# Fitting a minibinder to RuvA

RuvA, a subunit of the Holliday junction branch migration complex, here from Actinomycetota, poses a mixed chemical problem. Its site combines strand backbone available for hydrogen bonding, hydrophobic patches and charged helical side chains. A binder has to cover the nonpolar surface while accommodating the polar groups beside it.

Target sequence: MIDRLSGVVVRKYPNSVVIGIGGVGFRVEVPALSMRDLPGEGQEATVFTYLNVKEDALHLYGFAGEDERSLFSLLITVTKVGPKLALALLSNYRPAEIARALAAEDARTLSAVPGLGKKTAERLILELKDKVGDRWIGEDADSRDGASDETASSGEPDTISLARAALAELGMSAAEAEHALRNASVDDTVQTLVRRALTRRS

Starting binder, 83 residues: SIYANPSFDKKNKILTVRLYDEDGNQVDKASGVAILDDGDVTLFVGVNGEFYEFEFKASSLLEAIIITALKMADALKDYRRRH

Modelled complex:
Amino acid sequence: MIDRLSGVVVRKYPNSVVIGIGGVGFRVEVPALSMRDLPGEGQEATVFTYLNVKEDALHLYGFAGEDERSLFSLLITVTKVGPKLALALLSNYRPAEIARALAAEDARTLSAVPGLGKKTAERLILELKDKVGDRWIGEDADSRDGASDETASSGEPDTISLARAALAELGMSAAEAEHALRNASVDDTVQTLVRRALTRRS
Amino acid sequence: SIYANPSFDKKNKILTVRLYDEDGNQVDKASGVAILDDGDVTLFVGVNGEFYEFEFKASSLLEAIIITALKMADALKDYRRRH
């Protein structure tokens, strides 16, 4: 499983970095402290990544260190703690500092982070104090974040509708796509339908 | 520099990637549509009305995004060399 990007730093912004790979730039959101550890524009870097997939959004987060990514993944498992708040923690404290605060039940240190209230700090401590000892540097964080693969229940758009949308995205007009799909079967896969349509279009 | 802008339909497991230049314009109308099927990826690329198809394996969505964008960059280079 690939979970990092190695490439040239194309541009640094206040809260993100663009990593160039094969001539293509990829924008990654990065905590402020982690940004300090990344090299400057024009230099090679490795960014440890976390891809957050929501129904309406796809966000790529990144970190200079694997320990930072691992702790980020753990922080966001806590109820009411999302990526924005976890980034705020990692922008203010190094991973070891966060781990020590959790283990020591130090709500005051945690709640000093802007946007992190006392109740949320106490929730973090309650859920994570026993998980952050020496082993937060390990790779044991469960990355399966409730996004179980209960992929869509049945009753969704047929493969022909999906193929039509794909052909439109690839640059076909509605008329061209309609004609190219004229003998389509709903039993065919989306990829089969698109492949046939692209072959027939002329 | 060319930038990748992905979007993902989690329900149907369809990844769309568009390539943009530094001015925010889509490069040569370059678009990719990848259908993910349990680690197998079928990628279709359109560049100014020419089409390319790739098949590859990816063990994660991030890997699928990276390989898709790189295959699209290859297709764009091939298109530009022929035109």
């Amino acid at each position: 499983m690939i979970d990092r990007l190695s490439g040239v730093v194309v541009r640094k912004y206040p809260n993100s970095v663009v990593i160039g790979i094969g001539g293509v730039g990829f924008r990654v959101e990065v905590p402020a402290l982690s940004m300090r550890d990344l090299p400057g524009e024009g230099q090679e870097a490795t960014v440890f990544t976390y891809l957050n997939v929501k129904e309406d959004a796809l966000h790529l987060y990144g970190f200079a260190g694997e320990d930072e990514r691992s702790l980020f993944s753990l922080l966001i498992t806590v109820t009411k703690v999302g990526p924005k708040l976890a980034l705020a923690l990692l922008s203010n404290y190094r991973p070891a500092e966060i781990a020590r605060a959790l283990a020591a039940e130090d709500a005051r240190t945690l709640s000093a982070v802007p946007g992190l209230g006392k109740k949320t700090a106490e929730r973090l401590i309650l859920e994570l104090k026993d998980k952050v000892g020496d082993r937060w540097i390990g790779e044991d964080a469960d990355s399966r974040d409730g996004a179980s693969d209960e992929t869509a229940s049945s009753g969704e758009p047929d493969t022909i509708s999906l193929a039509r949308a794909a052909l439109a995205e690839l640059g076909m007009s509605a008329a061209e796509a309609e004609h190219a799909l004229r003998n389509a079967s709903v039993d065919d896969t989306v990829q089969t339908l698109v492949r046939r349509a692209l072959t027939r279009r002329s | 520099s060319i930038y990748a802008n992905p979007s993902f339909d989690k329900k149907n497991k369809i990844l769309t990637v568009r390539l943009y230049d530094e001015d925010g314009n889509q490069v040569d109308k370059a678009s990719g549509v990848a259908i993910l099927d349990d680690g197998d990826v079928t990628l279709f690329v359109g560049v100014n009305g020419e089409f390319y198809e790739f098949e590859f394996k990816a063990s994660s969505l991030l890997e699928a995004i990276i390989i898709t964008a790189l295959k699209m960059a290859d297709a764009l280079k091939d298109y530009r060399r022929r035109h």

At the start, the binder's first strand pairs with target Gly25, its helix lies against the target's strands, and its remaining strands face the target's helices. All structures and outcomes here are computed, with no experimental confirmation. Each candidate is made from the baseline, the best design so far, and compared with it.

## 1. A73P

Binder Ala73, in the helix, grazes target Gly22 and Val24. A73P is predicted to weaken binding greatly and is dropped. No reliable pose emerges, possibly because proline, which lacks a backbone amide hydrogen, disrupts the helix.

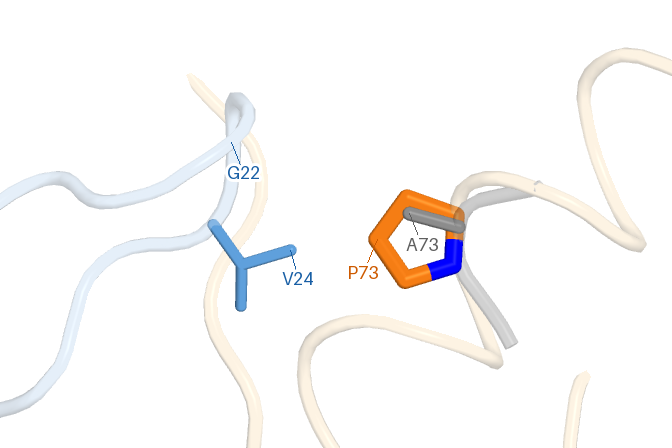
A73P overlaid on the baseline pose near target Gly22 and Val24, with the old side chain gray, the new one orange and target residues blue. Here and below, any dashes link polar atoms that lie close in one sampled model; the text goes by what most predictions agree on, which may be fewer bonds.

## 2. L62T

Binder Leu62, early in the helix, rests on target Leu60. The variant's estimated affinity is far below that of the baseline, which stands. Its placement is uncertain, but a shorter, beta-branched threonine may both cover less surface and suit the helix poorly.

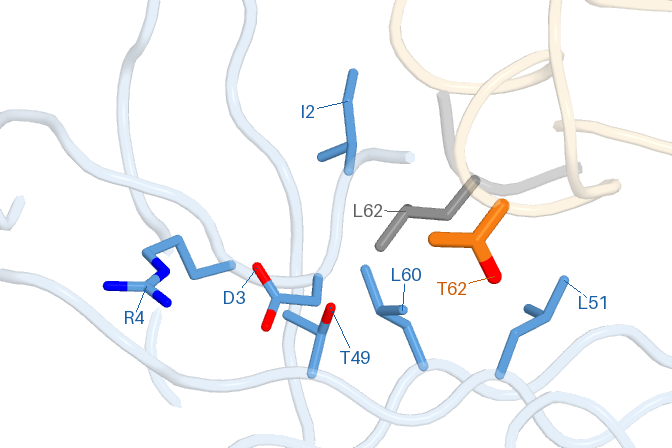
L62T near target Ile2, Leu51 and Leu60.

## 3. L62E and L70Q

In the binder's helix, Leu62 meets target Leu60, while Leu70 covers target Ile21 and Gly22. The calculation indicates that the pair diminishes binding, so neither edit is kept. Glu62 now contacts target Leu51, and Gln70 retains only target Ile21. Polar groups probably suit these nonpolar patches poorly, though the two effects cannot be separated.

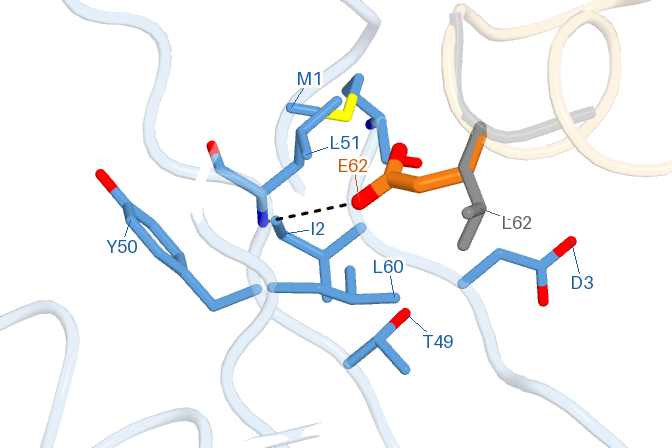
L62E near target Ile2, Leu51 and Leu60.

## 4. F44E

Binder Phe44, on the fourth strand, lies against target Leu170, Gln191, Val194, Arg195 and Leu198. Introducing F44E leaves predicted affinity about unchanged, and the baseline stays. Glu44 has no persistent partner, and binder Arg18 and Ser31 lose their polar bonds to target Glu169. The contacts do not explain why these losses are tolerated.

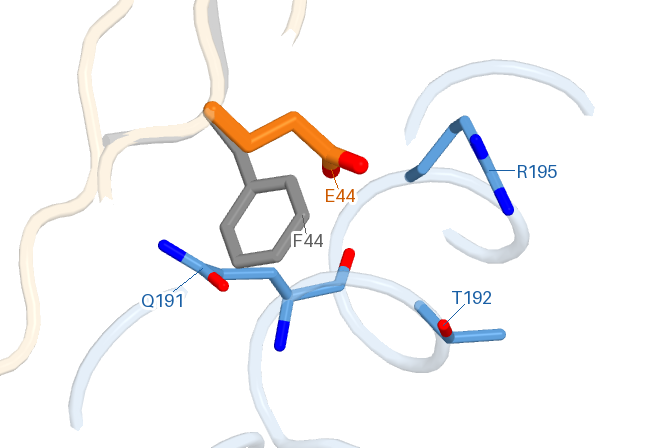
F44E near target Gln191, Thr192 and Arg195, with the earlier binder overlaid on the new pose.

## 5. I2L

Binder Ile2, on the first strand, forms a backbone hydrogen bond with target Gly25. Carrying I2L, the binder is expected to bind better, and it becomes the baseline. The bond persists, while binder Leu62 gains contact with target Leu5 and binder Leu70 with target Val24. The benefit may be indirect, through a better seated helix.

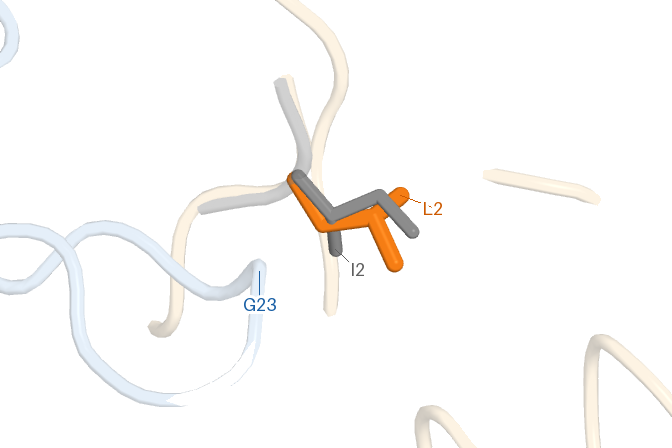
I2L near target Gly23.

## 6. A73L

Binder Ala73 now only brushes target Val24. Modelled binding by the A73L variant trails the baseline by a wide margin, so alanine stays. Leu73 reaches target Gly23 and Val24, but binder Leu70 loses its hold on that valine. The added bulk may keep the helix from settling closely.

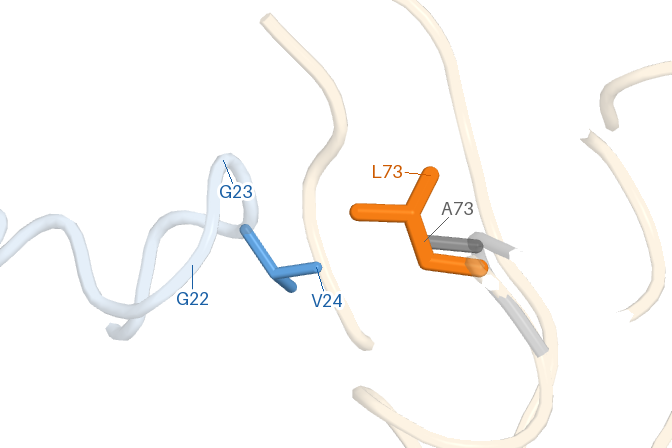
A73L near target Gly22, Gly23 and Val24.

## 7. D9K

Binder Asp9, on the first strand, has no lasting target contact. D9K sharply weakens predicted binding and is set aside. The complex has no dependable pose, so contacts cannot explain the cost of reversing this charge on this baseline.

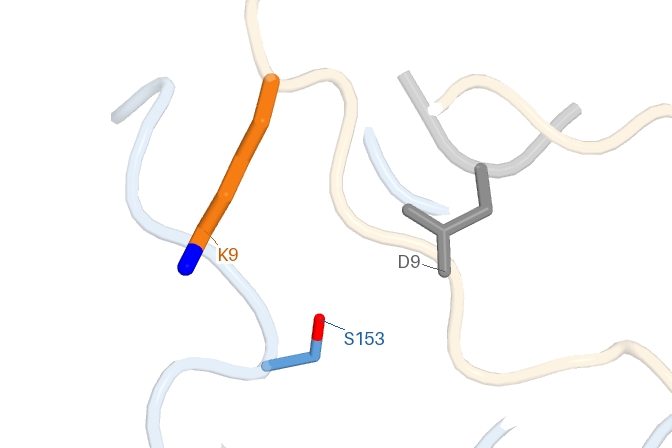
D9K overlaid on the baseline pose near target Ser153.

## 8. A4Y

Binder Ala4, on the first strand, pairs its backbone with target Gly25 and nestles against target Phe26. The variant's affinity is estimated to be much lower than the baseline's, and it is discarded. The pose shifts: Tyr4 meets target Val53, and binder Leu2 gives up its bond to target Gly25. The ring probably cannot fit where the methyl group sits.

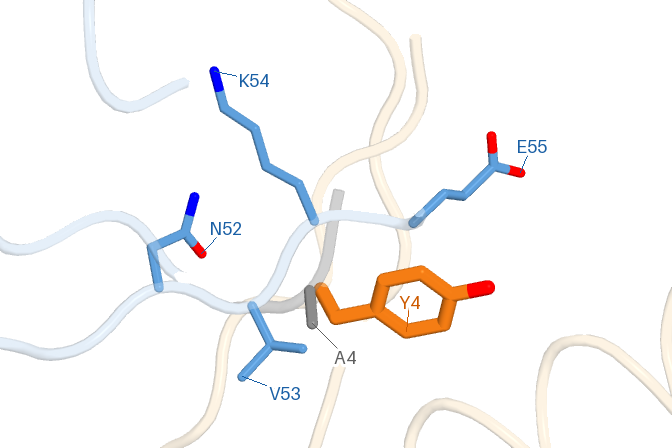
A4Y near target Val53 and Glu55, with the earlier binder overlaid on the new pose.

## 9. F51Y and I65Y

Binder Phe51, on the fifth strand, contacts target Leu170, Leu198 and Arg201, while binder Ile65, in the helix, contacts target Leu58. The pair is calculated to boost binding, and both edits join the baseline. Tyr51 keeps the same partners, Tyr65 switches to target Phe26, and binder Leu62 loses target Leu5. Aromatic packing at position 65 may help, but neither edit is tested alone.

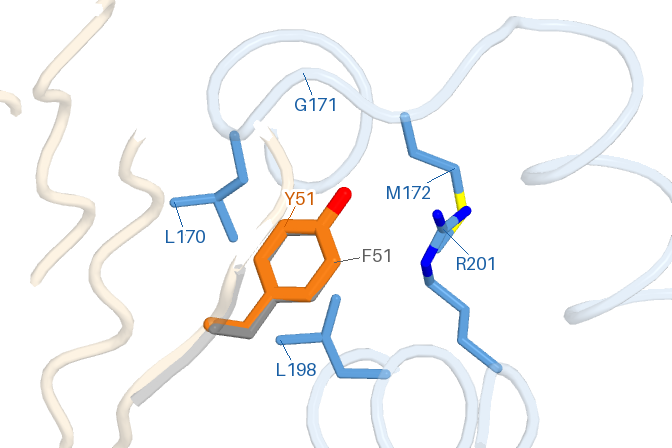
F51Y near target Leu170, Leu198 and Arg201.

## 10. L2I, S59K and Y65I

Binder Leu2 pairs with target Gly25, loop residue Ser59 hydrogen-bonds to the backbone of target Met1, and Tyr65 leans on target Phe26. Introducing these edits greatly decreases predicted affinity, so none is kept. Ile2 retains the backbone bond, but Lys59 only skims target Met1, and Ile65 sits loosely by target Phe26, Leu51 and Leu58. Binder Leu70 also loses target Val24. Undoing I2L probably contributes, given candidate 5, although each edit's share is unknown.

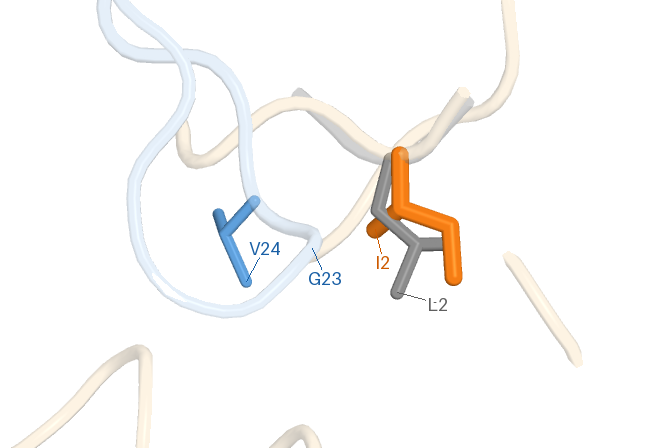
L2I near target Gly23 and Val24.

## 11. I35V

Binder Ile35, on the third strand, touches target Val190 and Gln191. Carrying I35V, the binder is predicted to bind like the baseline, which is retained. Val35 keeps only target Gln191, suggesting that isoleucine's extra reach adds little.

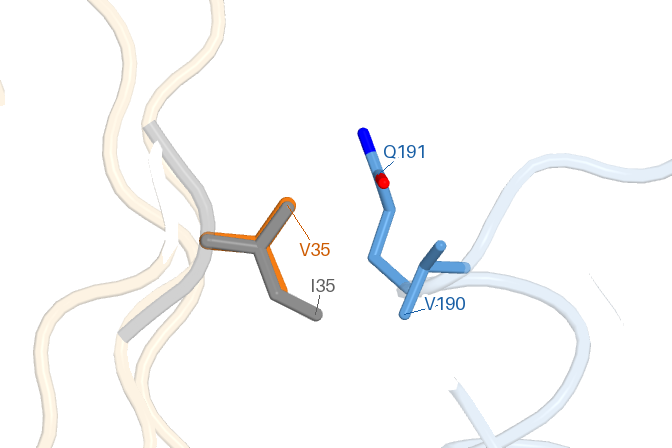
I35V near target Val190 and Gln191.

## 12. N5E, D9K and E53K

Binder Asn5 and Asp9, on the first strand, lack stable target partners, while Glu53, on the fifth, forms a salt bridge with target Arg195. Computed binding by this variant surpasses the baseline, and all three edits are carried forward.

Lys9 forms a salt bridge with target Asp56, binder Lys10 pairs its backbone with target Glu55, and binder Leu61 gains target Val53. Glu5 remains without a partner. Lys53 puts positive charge near target Arg195, which also loses its bridge to binder Glu55. The new loop contacts plausibly outweigh that repulsion. Since D9K alone fares badly in candidate 7, its effect appears to depend on the surrounding sequence.

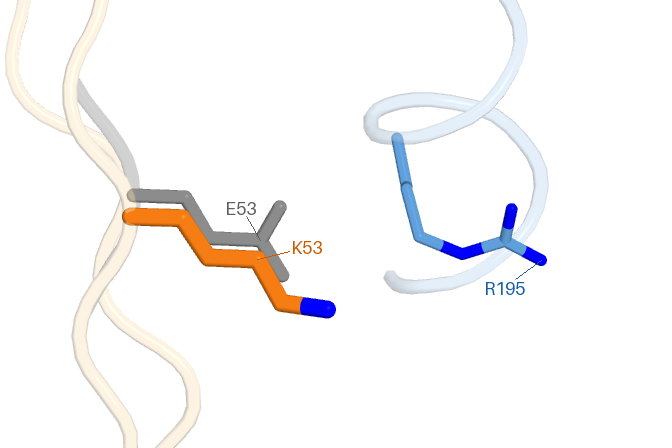
E53K near target Arg195.

## 13. P6D and N12S

Binder Pro6, on the first strand, rests against target Leu58, and loop residue Asn12 against target Leu162. Together the edits are predicted to weaken binding greatly and are rejected. Both contacts survive, Asp6 adds a hydrogen bond to the backbone of target Leu58, and binder Tyr65 also reaches that leucine. These contacts do not explain the loss, though burying a charge or giving up proline's rigidity might.

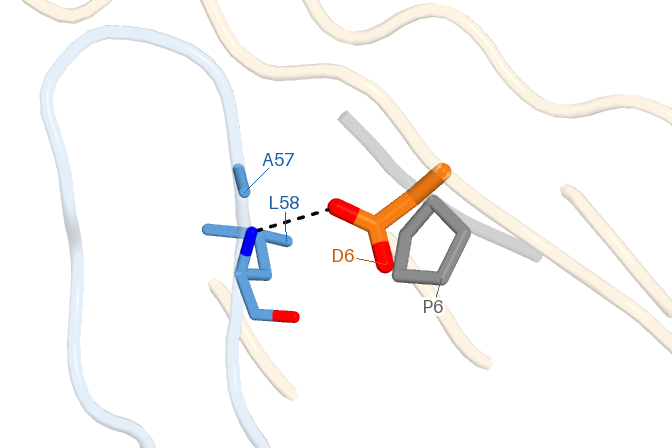
P6D near target Ala57 and Leu58.

## 14. L61W

Binder Leu61, at the start of the helix, fits among target Leu51, Val53 and Leu58. The variant's estimated affinity is lower than the baseline's, so leucine stays. Trp61 makes only glancing contact with target Leu51. Elsewhere, binder Ser31 loses contacts with target Glu169, and binder Tyr51 trades target Leu170 for a hydrogen bond to target Arg201. The indole is probably too large for this patch.

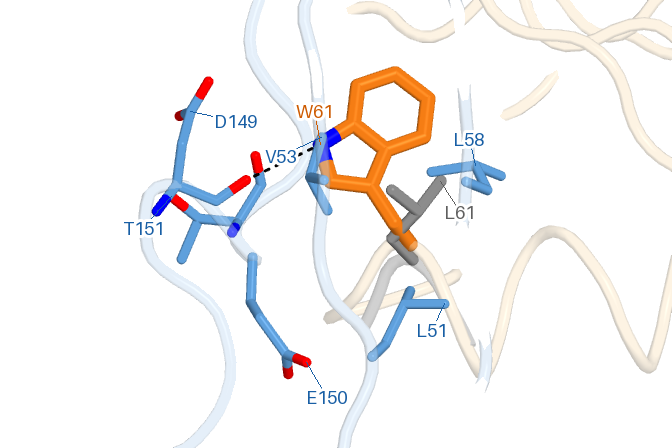
L61W near target Leu51, Val53 and Leu58.

## 15. A4Y and S31N

Binder Ala4 engages target Gly25 and Phe26, while Ser31, on the third strand, hydrogen-bonds to the backbone and side chain of target Glu169. The prediction is that the pair severely diminishes binding, and the baseline holds. Tyr4 forms backbone bonds with target Gly23 and Gly25 but leaves Phe26, and Asn31 scarcely reaches target Glu169 and Leu170. Binder Leu2 and Lys10 lose their backbone pairing. Crowding at position 4 would agree with candidate 8, while the effect of S31N remains unresolved.

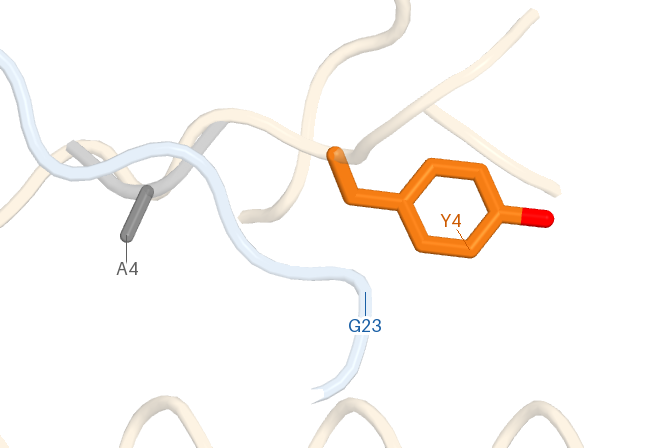
A4Y near target Gly23.

## 16. V45I

Binder Val45, on the fourth strand, is in marginal contact with target Leu170. Introducing V45I leaves modelled affinity essentially unchanged, and the edit is not adopted. Ile45 is equally peripheral, so its extra carbon probably covers little target surface.

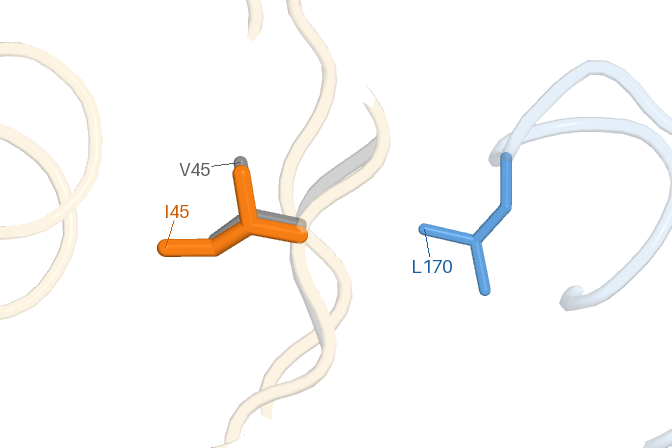
V45I near target Leu170.

## The resulting design

The best design overall is candidate 12, which carries I2L, N5E, D9K, F51Y, E53K and I65Y. It is predicted to bind far better than the starting binder, with a confidently modelled interface.

Final sequence: SLYAEPSFKKKNKILTVRLYDEDGNQVDKASGVAILDDGDVTLFVGVNGEYYKFEFKASSLLEAYIITALKMADALKDYRRRH

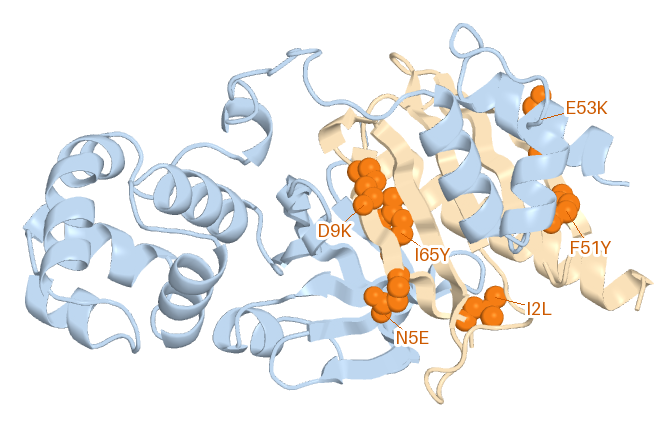
The whole final complex, with the target pale blue, the binder pale orange and side chains that differ from the start as orange spheres.

## What this target wants

The predictions favor backbone pairing from binder positions 2 and 4 to target Gly25, with leucine at 2 and a small alanine at 4. Binder Lys9 and Lys10 extend the interface to target Asp56 and Glu55, although Lys9 is favored only alongside other edits.

On the binder's helix, they favor leucines at 61, 62 and 70 against the target's hydrophobic surface, and alanine at 73. Binder Tyr65, facing target Phe26, is favored together with Tyr51.

Across the binder's sheet, Arg18 and Ser31 supply polar partners for target Glu169, while Val33, Phe44 and Tyr51 cover target Leu170. This face tolerates the edits tried at 35, 44 and 45, so a residue with many contacts need not be essential.

The predictions argue against bulk at binder positions 4, 61 and 73, proline at 73, and polar replacements for Leu62, even when the new side chain gains a contact of its own.